Mutating an antibody Fv against Pseudomonas acyl carrier protein

Target acyl carrier protein (residues cited without a prefix): MPARNSIDSSSKESMRAAIEIKVREVVSEVSGEDVRKVRLDSSLVSLDCEDNVEEIADAIQDEFDLDQIDDDVVEGWRTVGDICRYVLKYP

Starting Fv (heavy chain H:, light chain L:, each numbered sequentially): VH: EVKLVESGGGLVQPGGSLTLSCATSGFTFSKYPMYWVRQTPEKRLEWVAYIYYNGNVIYYSDAVKGRFTISRDNAKNTLFLQMSRLKSEDTAVYYCARRTSRGLDYWGQGTSVTVSS VL: DVVMTQTPLSLPVSLGDQASISCRSSQSLQIGNFLADLHWYLQKPGQSPKLLIYKASKRFSGVPDRFSGSGSGTDFTLKISRVEAEDLGVYFCSQSLTLIPYTFGGGTKLEIK

A model of the two together, with the target as the first chain:
């Protein structure tokens, strides 16, 4: 088994896909919706999650071992994809 | 001190039913997702079922889907596994475990289920 | 499902030895620079499994510092710098790449020669 430690475009796509899966799972659990119905373009309003966004933020912090996410960032999330973009850009 | 205690195991014939319970204490049960995990006679660990803290999201392994039902009573700090149409392949020690993003951090002592004709 | 493969199946040691256990996954457990979703459990004789190391390298509460985890991607190692009698038992690795399913390695039995 050769070790492929080089970073290439397929590795970046794999990282994005893995983040998207974990975020979708968090939103699925908070919303009570089947994960197959939770898509990146799903609005948090349509998933009935707008009042639960702090619970989502807490779960994201736990899943990815992140520092506390600023309240103004959390309040700005509109879609599942917004959450994914935050995690992808996390320093 | 976190404690999880399973009960309800026993010897059953194929096609039979059992309900397992997991009594919890020492933590706020209603804030944690829970797993049932089983250990086969060959000592392999296999997930069985998963339930989110509010009960709204439930998953089953393919091996048990349609036959087992996971549930929780957050007022009584208790997790359940209703097992029906039991098969010899379901013979195992059944554990409840508390799910965190950092793994299954606490497990019960297990309850033994033997399905034998 | 992510397949987890442990080697060796059995690891006989003398007390005080260093021990090393390998775990390999069928796909990467690493997301970018985040810690890998790989965890280690110890099941002592007659007991249930207990969390030992999480996220590949972090010791769970109360775990002695003679236990260390390392690795990334698909290849992970648990090391015990000086084996003590209380360390004997079966070690399992597991992955939590997705919320479900958690899958486990087949186990490595650490036992006295």
């Amino acid at each position: 088994m050769p070790a492929r430690n080089s970073i290439d475009s397929s590795s970046k796509e794999s990282m994005r896909a893995a983040i998207e899966i974990k975020v979708r799972e968090v939103v699925s659990e908070v919303s009570g919706e089947d994960v197959r119905k939770v898509r990146l373009d799903s609005s948090l309003v349509s998933l009935d999650c707008e009042d639960n966004v702090e619970e989502i933020a807490d779960a994201i912090q736990d899943e990815f071992d992140l520092d506390q996410i600023d309240d103004d960032v959390v309040e700005g999330w509109r879609t599942v994809g917004d959450i994914c973009r935050y995690v992808l850009k996390y320093p | 001190e976190v404690k999880l205690v399973e009960s309800g195991g026993g010897l059953v014939q194929p096609g039979g039913s059992l309900t397992l319970s997991c009594a919890t204490s020492g933590f706020t049960f209603s804030k944690y997702p829970m797993y049932w995990v089983r250990q086969t006679p060959e000592k392999r660990l296999e997930w069985v079922a998963y339930i989110y803290y509010n009960g709204n999201v439930i998953y089953y392994s393919d091996a048990v889907k349609g036959r087992f039902t996971i549930s929780r009573d957050n007022a009584k700090n208790t997790l359940f596994l209703q097992m029906s149409r039991l098969k010899s392949e379901d013979t195992a020690v059944y554990y409840c475990a508390r799910r965190t993003s950092r793994g299954l951090d606490y497990w019960g002592q297990g309850t033994s289920v033997t399905v034998s004709s | 499902d992510v397949v987890m493969t442990q080697t060796p199946l059995s690891l006989p040691v003398s007390l005080g030895d260093q021990a090393s256990i390998s775990c390999r996954s069928s796909q990467s457990l690493q997301i970018g620079n985040f810690l890998a979703d790989l965890h280690w459990y110890l099941q002592k004789p007659g007991q249930s499994p207990k969390l030992l190391i999480y996220k590949a390298s972090k010791r769970f509460s109360g775990v002695p510092d003679r236990f260390s985890g390392s690795g990334s991607g698909t290849d992970f190692t648990l090391k015990i710098s000086r084996v003590e009698a209380e360390d004997l038992g079966v070690y399992f690795c597991s992955q939590s790449l997705t919320l479900i399913p958690y899958t486990f390695g087949g186990g490595t039995k650490l036992e006295i020669k």

Every structure and change in binding described here is a computed prediction, not a measurement.

Trial 1. What does L:I31→L + L:L99→Y do? L:I31 rests against target A18, I19 and K22, while L:L99 touches E25 and E29 and hydrogen-bonds to E25 through its backbone. Result: Predicted affinity decreases, and the starting design remains the incumbent. No reliable pose emerges to show which mutation is responsible.

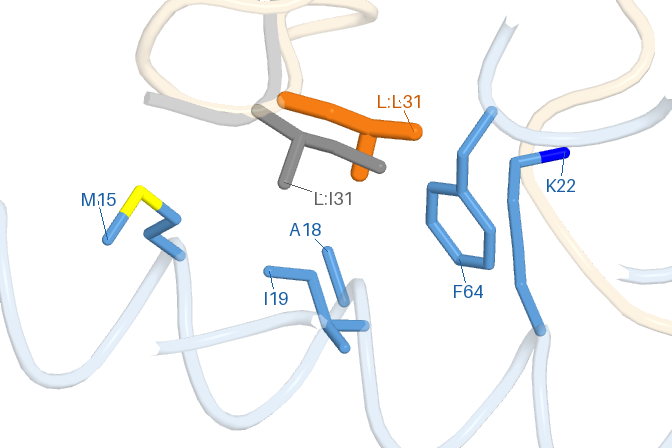
L:I31→L near A18, I19 and K22, with the old side chain gray, the new one orange and target residues blue. The close-ups each come from a single predicted structure, whose polar contacts are dashed; the discussion ignores those that don't recur across predictions.

Trial 2. How does H:N54→D + L:L97→E fare, when H:N54 grazes E29 and the L:L97 backbone hydrogen-bonds to K22? Result: The variant is a poorer predicted binder. Its placement is uncertain, but added carboxylates may be unwelcome near acidic E25 and E29.

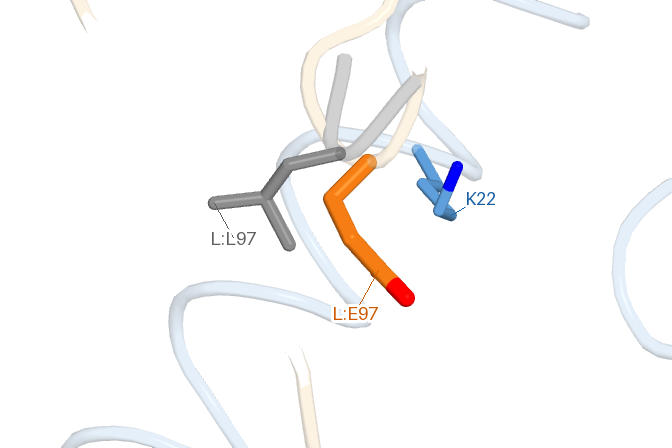
L:L97→E beside K22, overlaid on the incumbent's pose.

Trial 3. What follows from H:Y50→W + H:S101→N? H:Y50 hydrogen-bonds to E29, and H:S101 hydrogen-bonds to D62 and touches E63. Result: Predicted affinity falls, with no dependable pose. Tryptophan lacks tyrosine's hydroxyl, and asparagine may fit less well than the small serine.

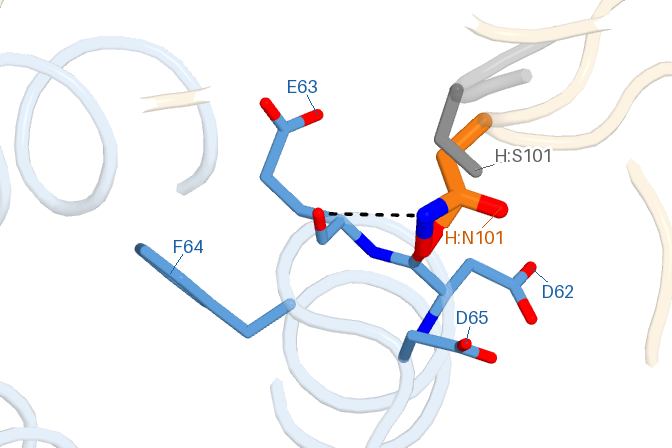
H:S101→N near D62 and E63.

Trial 4. H:Y52 lies against E29, and H:V57 against E29 and G32. What happens with H:Y52→N + H:V57→L? Result: Predicted affinity rises sharply, making this the incumbent. H:N52 hydrogen-bonds to the E29 backbone, and H:L57 covers G32. H:P33 and H:R99 now pack against E29 as L:L99 leaves it, and H:Y53 trades its E55 hydrogen bond for contact with V30. A small polar side chain replacing a ring may let this helix seat better, though neither mutation is tested alone.

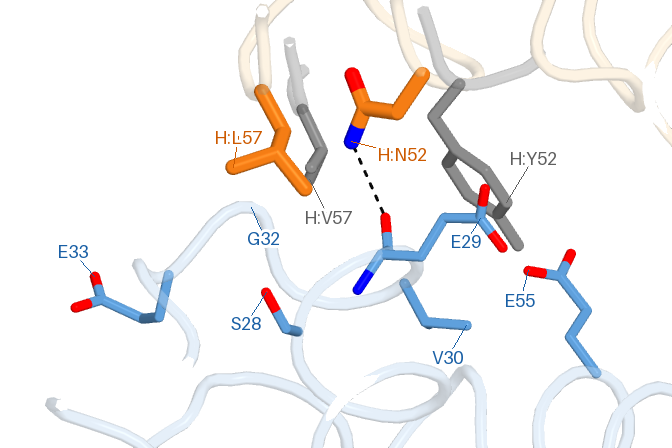
H:Y52→N + H:V57→L around E29, V30 and G32.

Trial 5. What about H:Y50→M + H:L57→M, where H:Y50 touches and hydrogen-bonds to E29 and H:L57 meets G32? Result: The pair is predicted to impair binding greatly. The complex cannot be modelled with confidence, but methionine's inability to donate a side-chain hydrogen bond to E29 is a plausible cause.

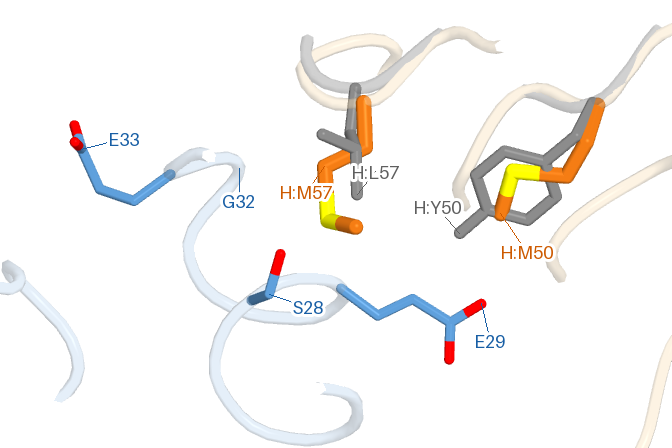
H:Y50→M + H:L57→M near E29 and G32, overlaid on the incumbent's pose.

Trial 6. H:Y59 skims S28 and V35, while H:R99 lies along E29 and forms salt bridges with E29 and E63. What does H:Y59→W + H:R99→K change? Result: Predicted affinity is about level, and the incumbent stays. H:K99 keeps only the E29 bridge, while H:W59 rests against D34, a gain that may offset the loss.

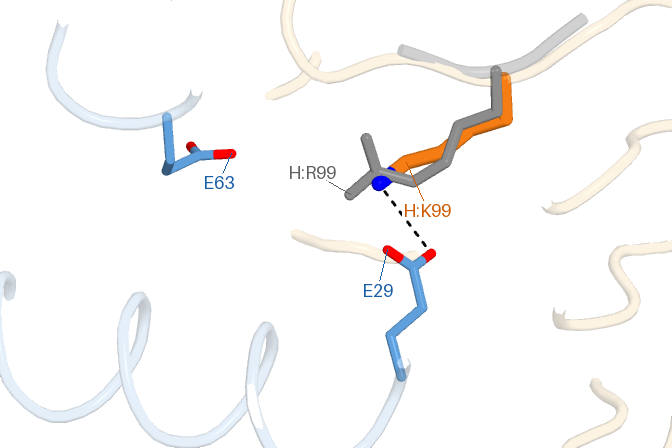
H:R99→K with E29 and E63.

Trial 7. How does L:I31→L + L:L99→F compare? L:I31 now contacts A18 and K22, and L:L99 offers its backbone hydrogen bond to E25. Result: Predicted affinity increases, and the variant becomes the incumbent. In a shifted pose, L:L31 also reaches I19, and L:F99 keeps the hydrogen bond while lying across E25, V26 and E29. The ring probably covers more nonpolar helix surface. Trial 1 placed tyrosine here, hinting that a hydroxyl is unwelcome, but its heavy chain also differed.

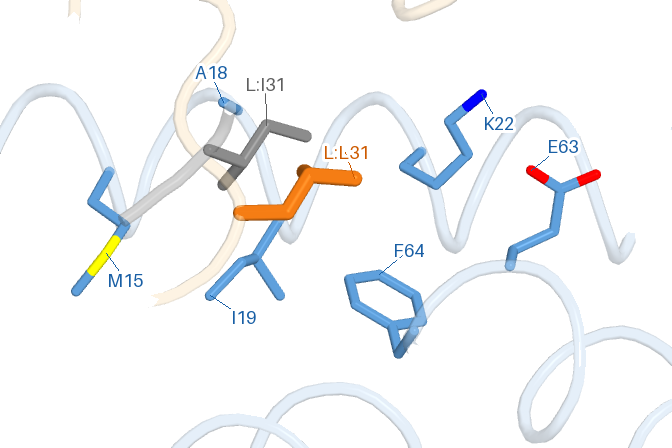
L:I31→L beside A18, I19 and K22.

Trial 8. What comes of H:L57→V + L:F99→L, which restores the starting residues where H:L57 meets G32 and L:F99 spans E25, V26 and E29? Result: Predicted affinity falls steeply, and no trustworthy pose is found. The smaller side chains may leave the interface underfilled.

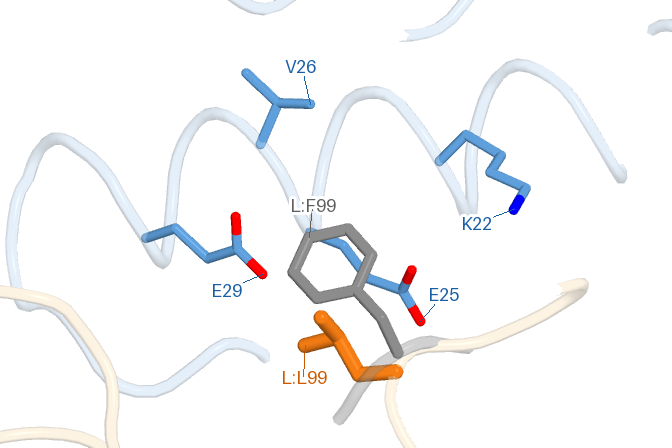
L:F99→L near E25, V26 and E29.

Trial 9. H:P33 sits against E29, and L:L97 brushes K22 and E25. What is the effect of H:P33→E + L:L97→V? Result: This is a much poorer predicted binder. H:E33 puts negative charge against E29, and L:V97 makes no lasting contact. The pose moves, H:Y50 loses its hold on E29, and H:R99 stops packing there. Charge repulsion is the likely cause.

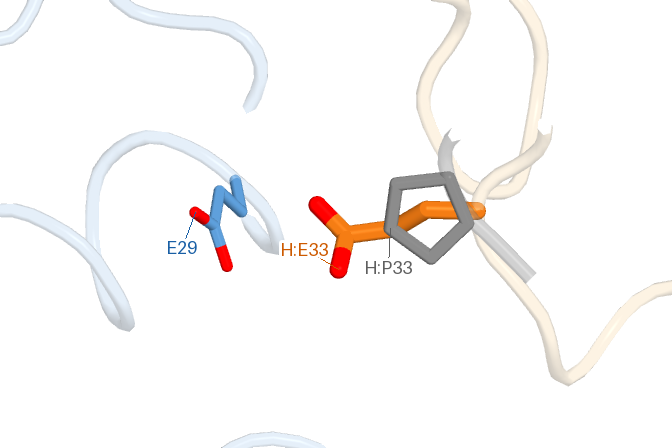
H:P33→E beside E29.

Trial 10. What does H:Y53→L + L:L31→M do, given that H:Y53 covers E29 and V30 and L:L31 covers A18, I19 and K22? Result: Predicted affinity hardly changes, so the incumbent is kept. In a shifted pose, H:L53 meets V30 and E55, and L:M31 meets A18 and I21. The new packing may roughly replace the old.

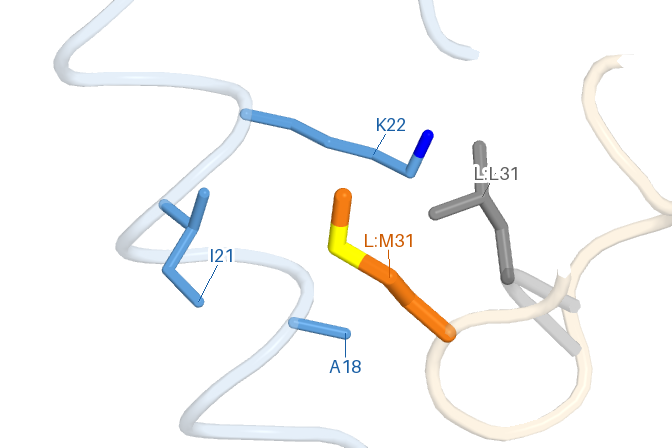
L:L31→M near A18, I21 and K22, with the incumbent overlaid on the new pose.

Trial 11. H:R99 bridges E29 and E63, and L:L97 lightly touches K22 and E25. How does H:R99→K + L:L97→E fare? Result: Predicted affinity decreases sharply. H:K99 again retains only the E29 bridge, and the L:E97 backbone hydrogen-bonds to K22. Since lysine is tolerated in trial 6, the added acid or the absence of H:W59 may explain the difference.

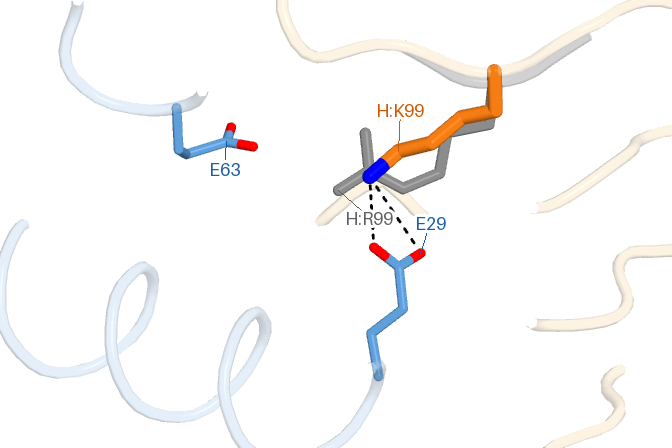
H:R99→K near E29 and E63.

Trial 12. What happens with L:F99→L + L:I100→L, where L:F99 covers E25, V26 and E29 and L:I100 grazes E25? Result: Predicted affinity falls. L:L100 still only grazes E25, while L:L99 loses V26, which suggests that the ring's reach matters.

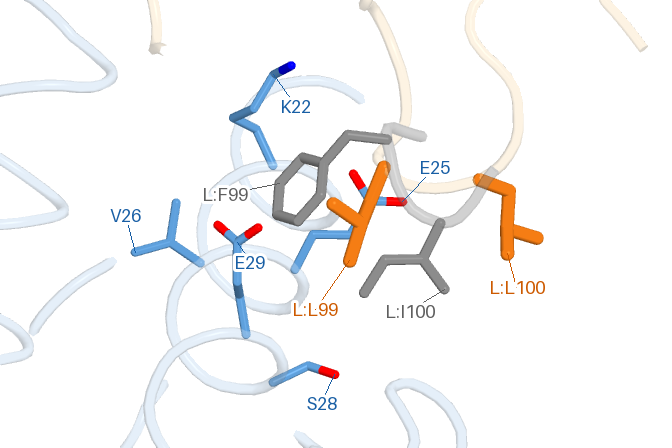
L:F99→L + L:I100→L near E25, V26 and E29.

Trial 13. Starting from those same contacts, with L:F99 across the helix and L:I100 skimming E25, what does L:F99→L + L:I100→P do? Result: It is predicted to impair binding. L:L99 keeps its backbone bond to E25 but packs only against E29, and L:P100 has no stable contact. A new salt bridge from L:K55 to E63 apparently cannot compensate.

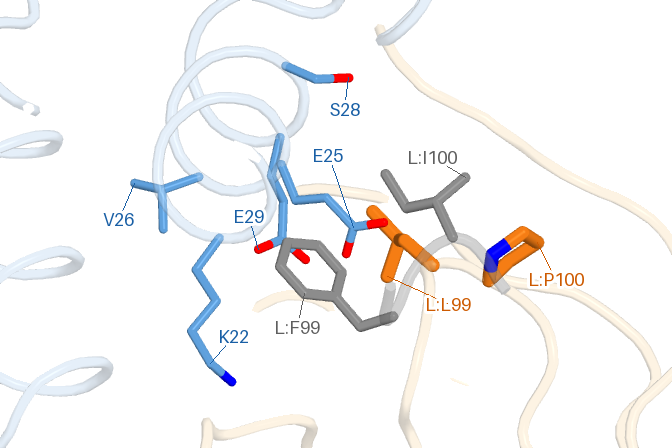
L:F99→L + L:I100→P near E25, V26 and E29.

Trial 14. H:L57 rests on G32, and H:Y59 now hydrogen-bonds to D34. What follows from H:L57→R + H:Y59→I? Result: Predicted affinity decreases greatly, leaving the pose unresolved. Isoleucine cannot replace the hydrogen bond, and long, charged arginine may fit poorly against this target loop.

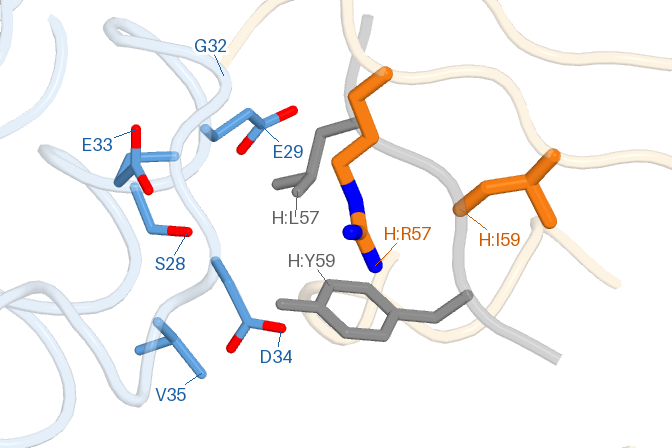
H:L57→R + H:Y59→I around G32, E33 and D34.

Trial 15. What about H:S101→L + L:F99→L? H:S101 touches D62 and E63 and hydrogen-bonds to the D62 backbone, while L:F99 spans E25, V26 and E29. Result: The variant is a far poorer predicted binder. H:L101 adds contact with A59 but loses the hydrogen bond, and L:L99 keeps only its backbone bond to E25. These losses seem to outweigh new salt bridges from H:R102 to D62 and L:K55 to E63.

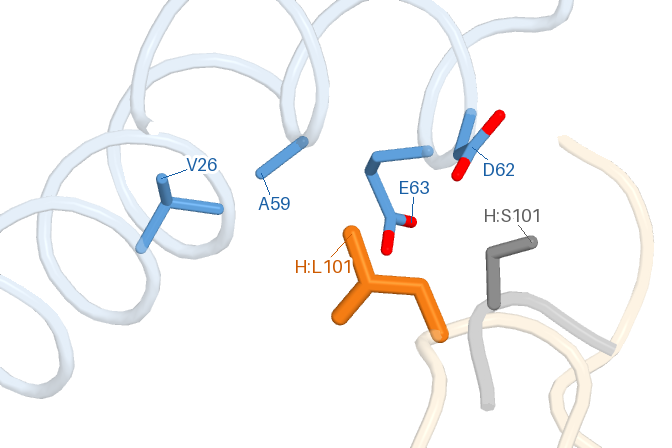
H:S101→L beside A59, D62 and E63.

Trial 16. H:N52 and H:S101 hydrogen-bond to the backbones of E29 and D62, respectively. How does H:N52→K + H:S101→T compare? Result: Predicted affinity falls sharply, with no convincing pose. Backbone hydrogen bonds need precise geometry, which lysine's length or threonine's extra methyl may upset.

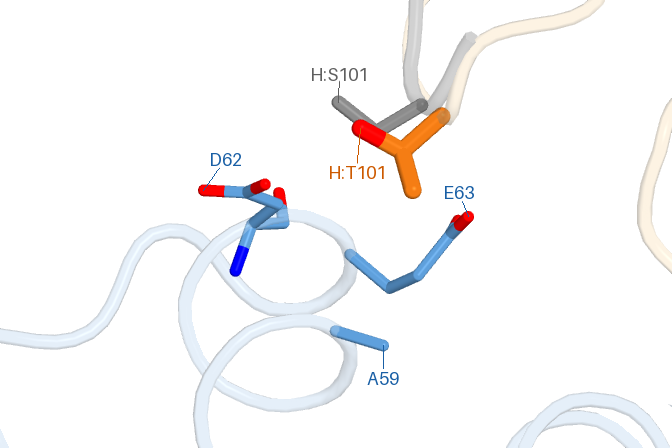
H:S101→T near D62 and E63, overlaid on the incumbent's pose.

Trial 17. What does L:N33→G + L:I100→L do, when L:N33 just brushes I7 and M15, and L:I100 brushes E25? Result: Predicted affinity decreases. L:G33 skims A3 and M15, and L:L100 makes no persistent contact. Such faint contacts do not explain the outcome.

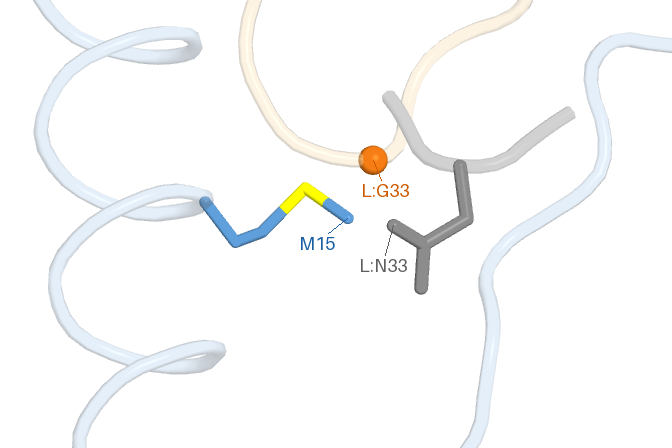
L:N33→G near M15, with the incumbent overlaid on the new pose.

Trial 18. L:K55 hydrogen-bonds to the E63 backbone, and L:F99 lies over E25, V26 and E29. What is the effect of L:K55→R + L:F99→D? Result: The pair is predicted to impair binding severely. No reliable pose is available, but aspartate would remove the ring and bring negative charge near E25 and E29, a likely penalty.

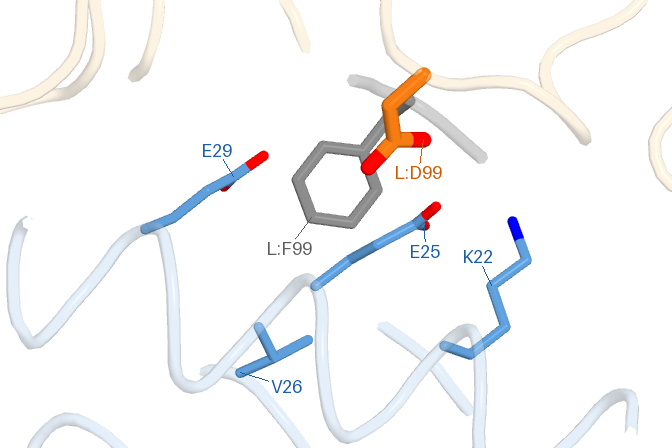
L:F99→D near E25, V26 and E29.

The best design comes from trial 7 and carries H:Y52→N + H:V57→L + L:I31→L + L:L99→F. It is a far better predicted binder than the start, with an interface modelled at moderate confidence.

Final Fv: VH: EVKLVESGGGLVQPGGSLTLSCATSGFTFSKYPMYWVRQTPEKRLEWVAYINYNGNLIYYSDAVKGRFTISRDNAKNTLFLQMSRLKSEDTAVYYCARRTSRGLDYWGQGTSVTVSS VL: DVVMTQTPLSLPVSLGDQASISCRSSQSLQLGNFLADLHWYLQKPGQSPKLLIYKASKRFSGVPDRFSGSGSGTDFTLKISRVEAEDLGVYFCSQSLTFIPYTFGGGTKLEIK

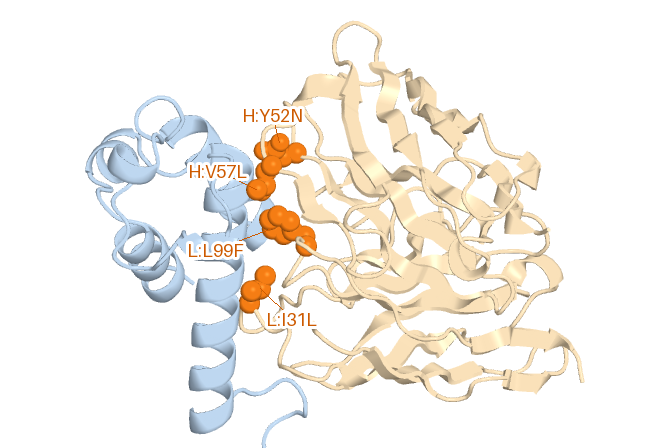
The final complex, with the target pale blue, the binder pale orange and the mutated side chains as orange spheres.

The predictions favor a binder built around target E29, with a hydrogen-bonding tyrosine at H:50, a compact asparagine at H:52 for the backbone, proline at H:33 for packing, and arginine at H:99 bridging to E63 as well. They favor phenylalanine at L:99 across E25, V26 and E29, leucine at H:57 over G32, and a nonpolar side chain at L:31 near A18. A small serine at H:101 holds D62, while H:Y59 meets D34, L:D37 pairs with K22 and L:K55 bonds to the E63 backbone.

Because the mutations come in pairs, these individual preferences remain inferences. With that caution, the predictions argue against adding acids near E25 and E29, shrinking L:F99, enlarging H:S101, or giving up the hydrogen bonds of H:Y50 and H:N52.